# Nanobody variants against a UspA-family protein

## Sequences and site

Target, a UspA-family nucleotide-binding protein from Methanonatronarchaeia (possibly one domain): MKVLAPVRYPILEQGRRTLIKAKEIALENEAELVILYVNLFQDGDDIKKIELRREVERLIDGYPAQYIIKEGFLVEEVILDEIVRQNPDLVVLGKNQESKWKRLLKSLIKTEANRYFPNVEKYIKDRADTEIIVVD

Starting nanobody (VHH), numbered sequentially along its chain: QVQLVESGGGLVQAGGSLRLSCVVSGSSISTNSAGWYRQAPGKQRELVAAISIISETIYVDSVKGRFTISKDNAKKTVYLQMNSLKPEDTADYFCNLRLFASDRSSVWGQGTQVTVSS

Computed backbone of the complex, before any changes:
Amino acid sequence: MKVLAPVRYPILEQGRRTLIKAKEIALENEAELVILYVNLFQDGDDIKKIELRREVERLIDGYPAQYIIKEGFLVEEVILDEIVRQNPDLVVLGKNQESKWKRLLKSLIKTEANRYFPNVEKYIKDRADTEIIVVD
Amino acid sequence: QVQLVESGGGLVQAGGSLRLSCVVSGSSISTNSAGWYRQAPGKQRELVAAISIISETIYVDSVKGRFTISKDNAKKTVYLQMNSLKPEDTADYFCNLRLFASDRSSVWGQGTQVTVSS
């Protein structure tokens, strides 16, 4: 079982609850936990990755996790791409991030992209059944 | 197999305009995000503008209101309209395509030079 949990810096209250929930699910299911840090190109390089990892490790009480850093232009775009690449069983999202992710997915299904590249539609449809756990 | 070819650079006086084009072959741009970057002599490559897979646009502060990124999916072309050019905009301009889903790599073009004289 694989659980994917996206994180942004700074880790605010919703981010903390999201990470704690992801760890609880992973612990209960003896699951592989993947922490996805999304680094946006427009934000620059001011984020200290060592400090981010230390903060996450404290929040998940040292639960073993794979830490992945990915770059992109939109957080929800990077999350969707990583869902397709990792094929996780569960993704844990904060309420705001889940809403943005759903809007992106609906837009991709509706766009003329489906006419030119039906493989993208297939990947999205195949991943539409990935379970999303939402944290308020 | 994915290739990007930039064009539209050149020498222009301050206050002038240029339109850069990035023609993509070997892939669609309708399901990929794209960006324009620039590199001035002795400096690191920096993002200028990006357009997401849902056509949301992102600009760095130094070009907001002056530059416009757009794309034409049918022509497989990404554009950068640069207005009110300043000498500090002088750089090599590079197109980047971020491939979605099956290949995590970015693809870069070879660049087009923009020189803005005062």
């Amino acid at each position: 079982m694989k659980v994917l949990a996206p994180v942004r810096y700074p880790i605010l209250e919703q981010g903390r609850r999201t990470l704690i929930k992801a760890k609880e699910i992973a612990l209960e299911n003896e699951a592989e936990l993947v922490i996805l840090y999304v680094n946006l190109f427009q934000d620059g390089d001011d984020i200290k990755k060592i400090e981010l990892r230390r903060e996450v490790e404290r929040l998940i009480d040292g639960y073993p996790a794979q830490y992945i850093i990915k770059e992109g232009f939109l957080v929800e775009e990077v999350i969707l791409d990583e869902i397709v690449r990792q094929n996780p069983d569960l993704v844990v999202l904060g309420k705001n991030q889940e809403s943005k992710w759903k809007r992106l997915l609906k837009s991709l299904i509706k766009t003329e992209a489906n006419r030119y590249f039906p493989n993208v539609e297939k990947y999205i449809k195949d991943r539409a059944d990935t379970e999303i756990i939402v944290v308020d | 197999q994915v290739q990007l070819v930039e064009s539209g650079g050149g020498l222009v006086q301050a206050g002038g305009s240029l339109r850069l084009s990035c023609v993509v072959s070997g892939s669609s741009i309708s399901t990929n995000s794209a960006g324009w970057y620039r590199q001035a002599p002795g400096k690191q490559r920096e993002l200028v503008a990006a357009i997401s897979i849902i056509s949301e646009t992102i600009y760095v502060d130094s070009v907001k209101g002056r530059f416009t990124i757009s794309k034409d999916n049918a022509k497989k072309t990404v554009y950068l309209q640069m207005n009110s050019l300043k000498p500090e905009d002088t750089a090599d301009y590079f197109c980047n395509l971020r491939l979605f889903a099956s290949d995590r790599s970015s693809v870069w073009g070879q660049g087009t030079q923009v020189t803005v004289s005062s």

The target's site was mostly helical, with loops supplying Phe73, Leu74 and Phe117. Hydrophobic residues, including Phe41, Leu80, Leu104, Leu108 and Val120, lay among the charged Glu77, Asp81 and Arg85. The nanobody approached with all three complementarity-determining regions (CDRs) and part of its framework.

All complexes were modeled, and every binding outcome is a prediction drawn from them rather than a measurement. Each variant was built on the running best and compared with it.

## CDR1 and CDR2 at the hydrophobic face

Valine in place of Ile54 ranked about the same as the starting design. Both CDR2 side chains rested against the target's Leu104, Ser107 and Leu108, suggesting that the shorter branched residue covered this patch adequately. The swap was not kept.

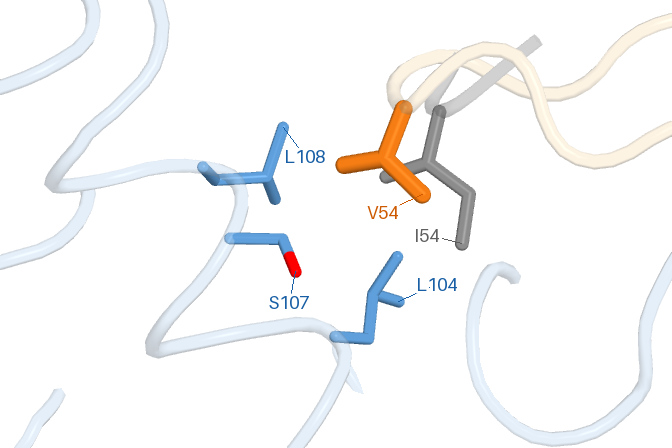
Valine in place of the binder's Ile54 beside the target's Leu104, Ser107 and Leu108, with the old side chain gray, the new one orange and target residues blue. In every panel, a dashed line is a polar contact in that particular model; some don't hold up in repeat predictions, and the text doesn't count them.

Tyrosine in place of Thr31, with threonine in place of Ser102, was predicted to bind worse. Thr31 had lain against the target's Ala113 and Phe117, while Ser102 only grazed its Arg85. The variant could not be placed reliably, so crowding by the larger ring remained a conjecture.

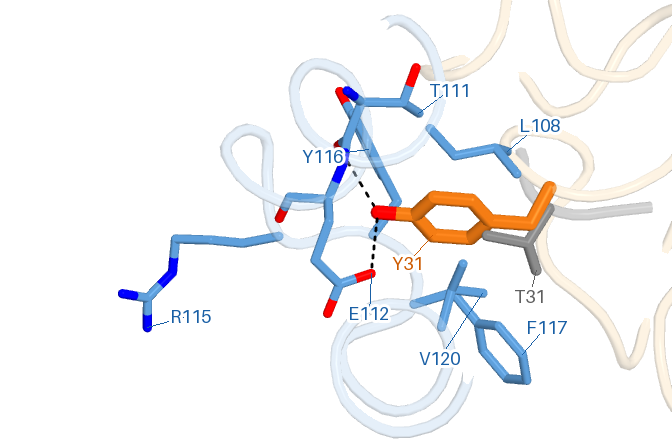
Tyrosine in place of the binder's Thr31, with the target's Leu108, Tyr116, Phe117 and Val120.

A variant with threonine in place of Ser33, tyrosine in place of Ile53 and proline in place of Ser102 ranked far worse. Ser33 and the Ile53 backbone had hydrogen-bonded to the target's Glu77, and Ile53 had also contacted its Leu104 and Leu108. Added bulk may have disturbed this arrangement, or proline may have bent CDR3, but no dependable model emerged.

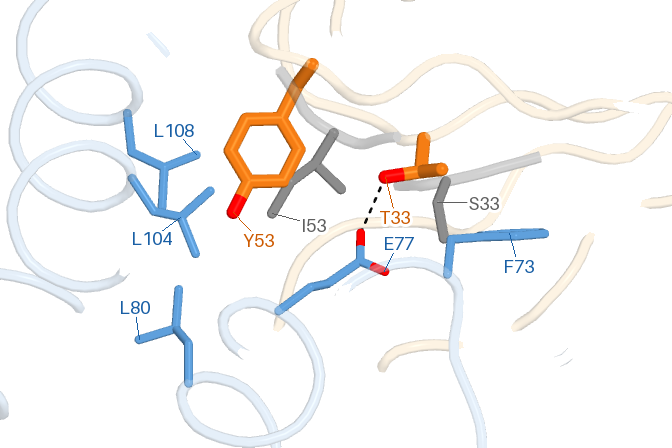
Threonine and tyrosine in place of the binder's Ser33 and Ile53, near the target's Phe73, Glu77, Leu104 and Leu108.

## CDR3 and the surface around the target's Asp81

Tyrosine in place of Phe100, together with arginine in place of Ser102, was strongly disfavored by the calculation. Phe100 had nestled against the target's Leu80, Asp81 and Val120. A hydroxyl might be costly to bury there, and arginine might repel the target's Arg85, although the pose was too uncertain to show either.

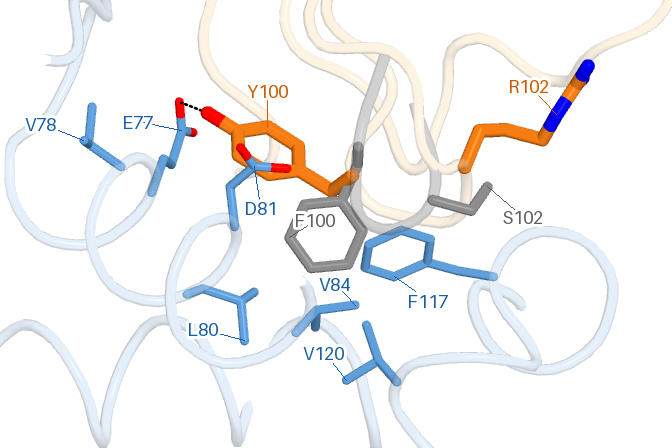
Tyrosine and arginine in place of the binder's Phe100 and Ser102, with the target's Leu80, Asp81, Val84 and Val120.

With serine in place of Phe100 and threonine in place of Ser102, the nanobody was predicted to bind far worse. No reliable complex was obtained. Serine is small and polar, and would probably leave bare the hydrophobic surface the ring had covered.

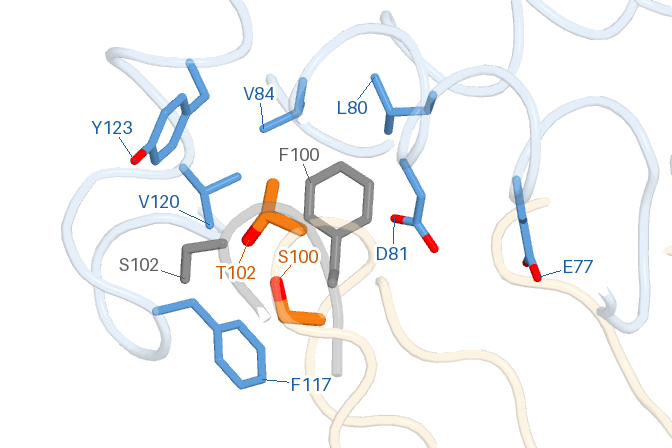
Serine and threonine in place of the binder's Phe100 and Ser102, with the target's Leu80, Val84, Val120 and Tyr123.

Lysine in place of Phe100, paired with tyrosine in place of Arg104, ranked far worse. The binder's Arg104 had made no lasting contact, and the variant's position was unresolved. Phe100 was never changed alone, but all these replacements were more polar, consistent with a need for a nonpolar side chain.

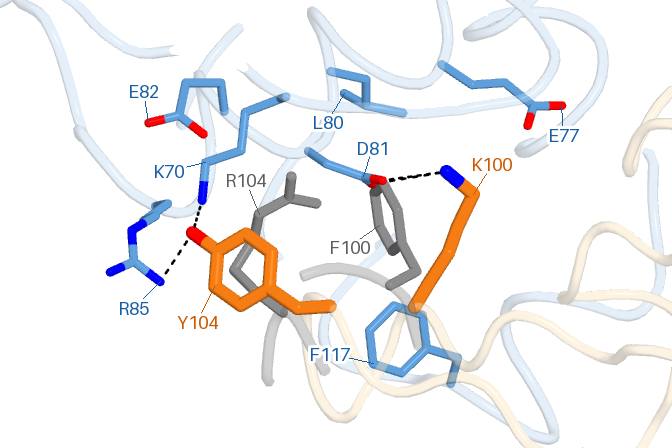
Lysine and tyrosine in place of the binder's Phe100 and Arg104, with the target's Glu77, Leu80, Asp81 and Arg85.

Glutamate in place of the binder's Arg104 left the ranking essentially unchanged. Neither side chain engaged the target steadily. The binder's Arg98 gave up its salt bridge to the target's Asp81 and settled against its Phe41 and Phe73, hinting that the bridge was dispensable. The starting design remained the running best.

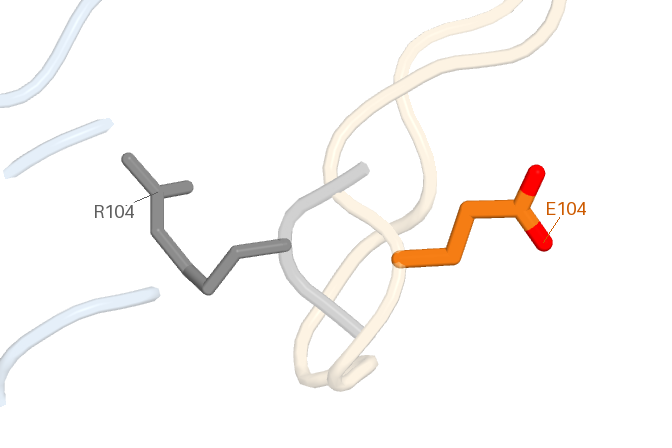
Glutamate in place of the binder's Arg104, with the old binder laid onto the new pose and no target residue near enough to draw.

## The surface around the target's Phe73 and Glu77

Serine in place of Thr31, leucine in place of Ile54 and phenylalanine in place of Arg98 were together predicted to bind far worse. Phenylalanine could supply neither Arg98's hydrogen bond to the target's Glu71 backbone nor its salt bridge to Asp81. With every CDR altered and no trustworthy pose, the cause stayed open.

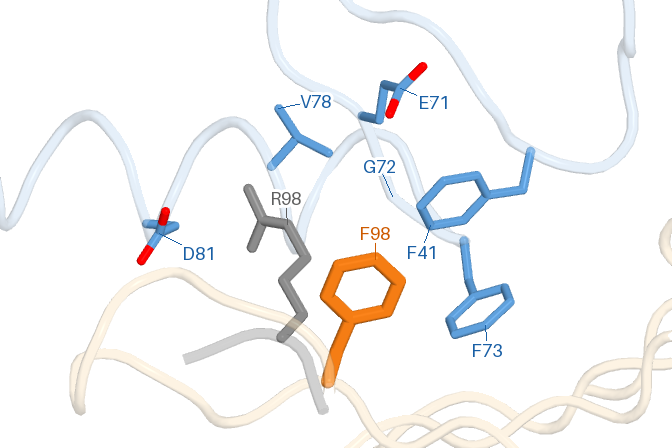
Phenylalanine in place of the binder's Arg98, with the target's Phe41, Glu71, Phe73 and Asp81.

Tyrosine in place of Ser30, threonine in place of Ser52 and glutamine in place of Arg98 ranked far better, and this variant became the running best. Gln98 lay against the target's Phe41 and Phe73, trading arginine's polar bonds for aromatic packing that may suit a shorter, neutral side chain. Thr52 kept serine's contact with the target's Leu74, while Tyr30 brushed its Tyr116, where Ser30 had met Ala113. The binder's Glu56 also no longer sat close to the target's like-charged Glu76. No single swap could be credited.

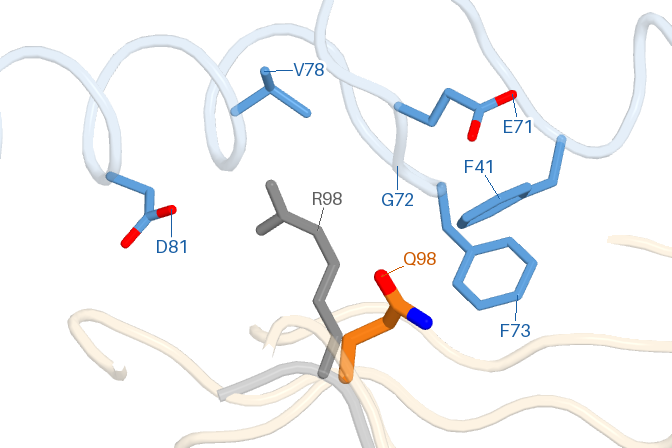
Glutamine in place of the binder's Arg98, with the target's Phe41, Glu71, Phe73 and Asp81.

Histidine in place of Ile53, on its own, was heavily disfavored by the calculation. Isoleucine had fitted against the target's Glu77 and Leu108, whereas the variant yielded no convincing complex. A flat, polar ring probably suited this space poorly, in keeping with the earlier variant carrying tyrosine here.

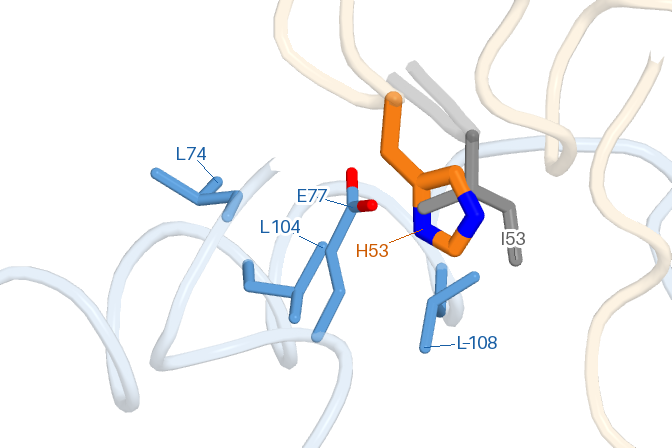
Histidine in place of the binder's Ile53, among the target's Leu74, Glu77, Leu104 and Leu108.

## The rim of the interface

Leucine in place of Thr31, with proline in place of the binder's Arg104, was predicted to bind better, and both swaps were carried forward. Thr31 had touched the target's Phe117, yet neither new residue made steady contact, and the binder's Ile54 drew away from the target's Leu104. Proline may have stiffened CDR3, but the contacts did not explain the gain.

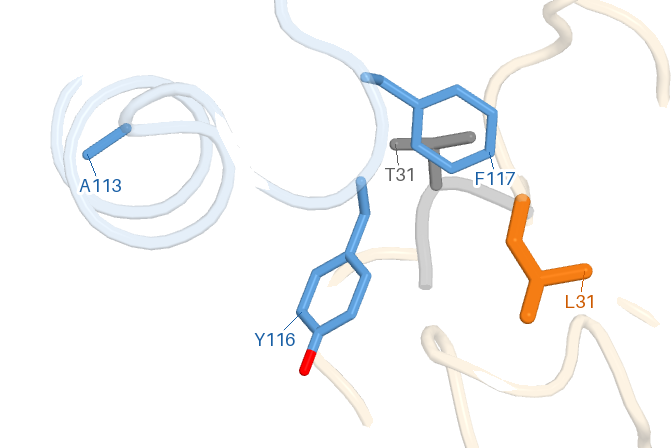
Leucine in place of the binder's Thr31, near the target's Ala113, Tyr116 and Phe117.

Glutamate in place of Asp103 made no appreciable difference to the ranking. Either acid formed a salt bridge with the target's Arg85, so the extra length appeared unimportant. Aspartate was retained.

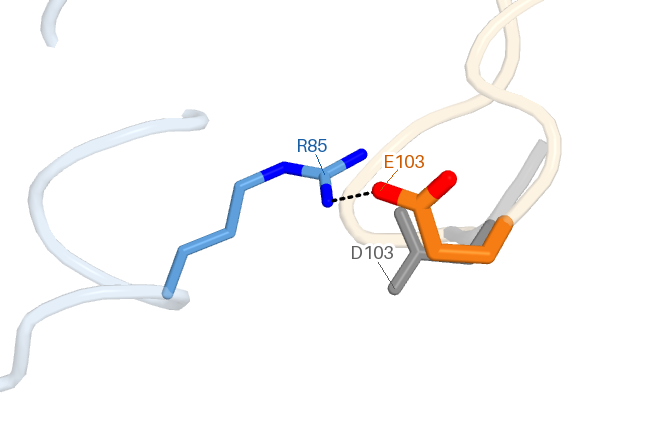
Glutamate in place of the binder's Asp103, beside the target's Arg85.

Asparagine in place of Glu56 was favored by the calculation and joined the running best. Both residues only skimmed the target's Leu74, but the binder's Thr52 and the backbones of Ile53 and Ile54 gained hydrogen bonds to the target's Glu77. The binder's Ser33 lost its bond to Glu77 and its contact with Phe73, and Tyr30 left the target's Phe117. Removing a negative charge plausibly let CDR2 sit closer to an acidic surface.

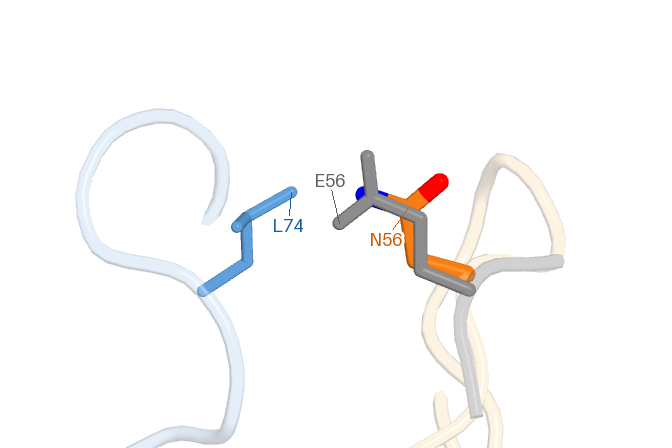
Asparagine in place of the binder's Glu56, beside the target's Leu74.

## The target's aromatic patches

Glutamate in place of Gln98, with alanine in place of Ser105, ranked far worse. Gln98 had rested on the target's Phe41 and Phe73, while Ser105 scarcely reached its Arg85. The variant had no reliable pose, but a negative charge beside aromatic rings and the target's acids was a likely liability.

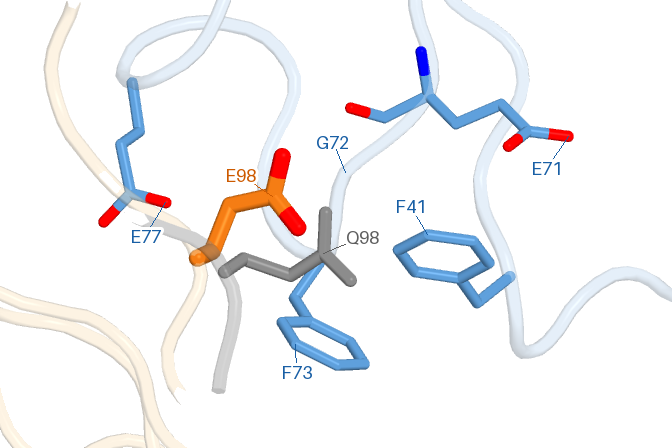
Glutamate in place of the binder's Gln98, with the target's Phe41, Glu71, Phe73 and Glu77.

Tyrosine in place of Leu31, combined with methionine in place of Ala34, was predicted to bind much worse. In the running best, Leu31 now reached the target's Phe117 and Val120; tyrosine kept only Phe117. Met34 lost alanine's faint contact with the target's Phe73. The binder's Ser33 regained its hydrogen bond to the target's Glu77, but Thr52 and Ile54 lost theirs, suggesting that added bulk displaced CDR2.

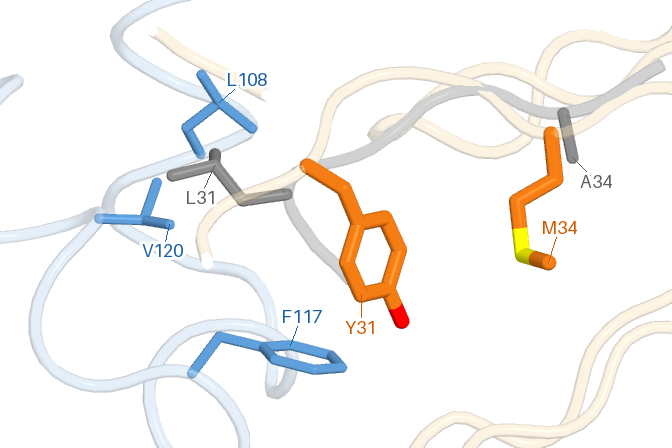
Tyrosine and methionine in place of the binder's Leu31 and Ala34, with the target's Leu108, Phe117 and Val120.

The calculation strongly disfavored a variant with threonine in place of Leu31, serine in place of Thr52 and leucine in place of Ile53. Thr31 did not reach the target's Val120, and Ser52 kept the bond to its Glu77 but lost Phe73. Leu53 added contacts with the target's Leu108 and Phe117, while the binder's Asp103 lost its salt bridge. The new packing apparently did not offset these losses.

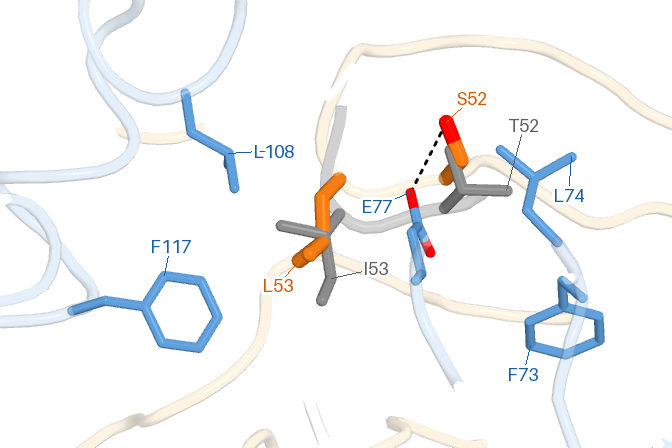
Serine and leucine in place of the binder's Thr52 and Ile53, with the target's Phe73, Glu77, Leu108 and Phe117.

Arginine in place of Ser28, methionine in place of Leu31 and asparagine in place of Gly35 ranked far worse. Arg28 lost serine's light touch on the target's Tyr116, and Met31 only brushed its Tyr116 and Phe117. Asn35 leaned on the target's Phe73, but the binder's Thr52 left that ring and Ile54 lost its bond to the target's Glu77. CDR1 changes again seemed to unsettle CDR2.

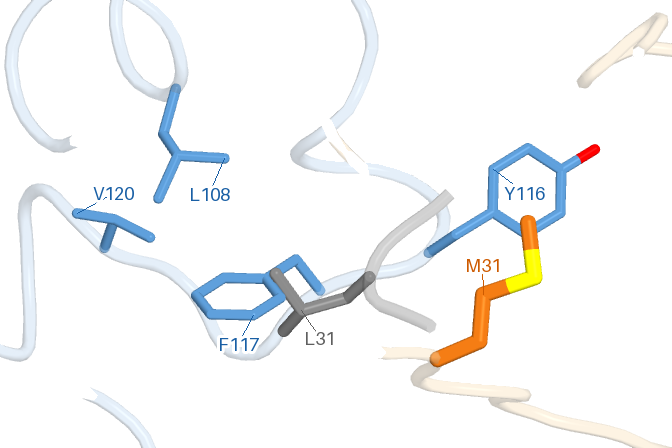
Methionine in place of the binder's Leu31, with the target's Leu108, Tyr116, Phe117 and Val120.

## What the target wants from a binder

The best design carried Tyr30, Leu31, Thr52, Asn56, Gln98 and Pro104. It had a confidently modeled interface and was predicted to bind far better than the starting nanobody.

Final sequence: QVQLVESGGGLVQAGGSLRLSCVVSGSSIYLNSAGWYRQAPGKQRELVAAITIISNTIYVDSVKGRFTISKDNAKKTVYLQMNSLKPEDTADYFCNLQLFASDPSSVWGQGTQVTVSS

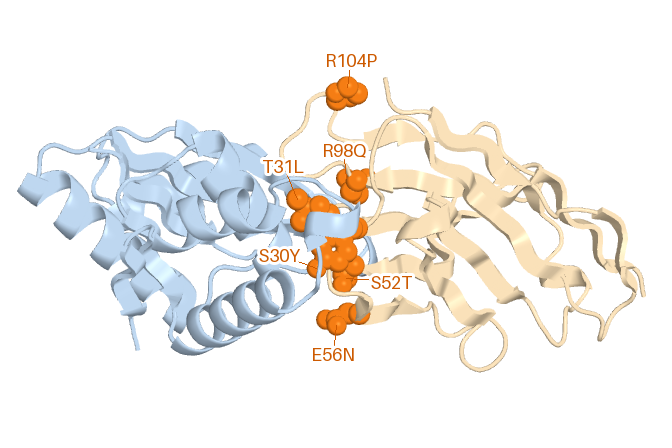
The whole final complex, with the target pale blue, the binder pale orange and side chains differing from the start as orange spheres.

The predictions favored a CDR2 that offered hydrogen bonds to the target's Glu77 through Thr52 and the backbones of positions 53 and 54, with isoleucine at 53 and neutral asparagine at 56. Position 54 needed to cover the target's Leu104 and Leu108, which valine also did in the starting design.

In CDR3, the favored combination placed neutral Gln98 on the target's Phe41 and Phe73, nonpolar Phe100 on its Leu80 and Val84, and an acid at 103 opposite its Arg85. In CDR1, Tyr30 hydrogen-bonded to the target's Thr111, and Leu31 covered its Phe117 and Val120.

The clearest swap to avoid was histidine at binder position 53. The predictions also disfavored more polar residues at 100, glutamate or phenylalanine at 98, tyrosine at 31 and larger residues at 34 or 35, although each was tried only alongside other swaps.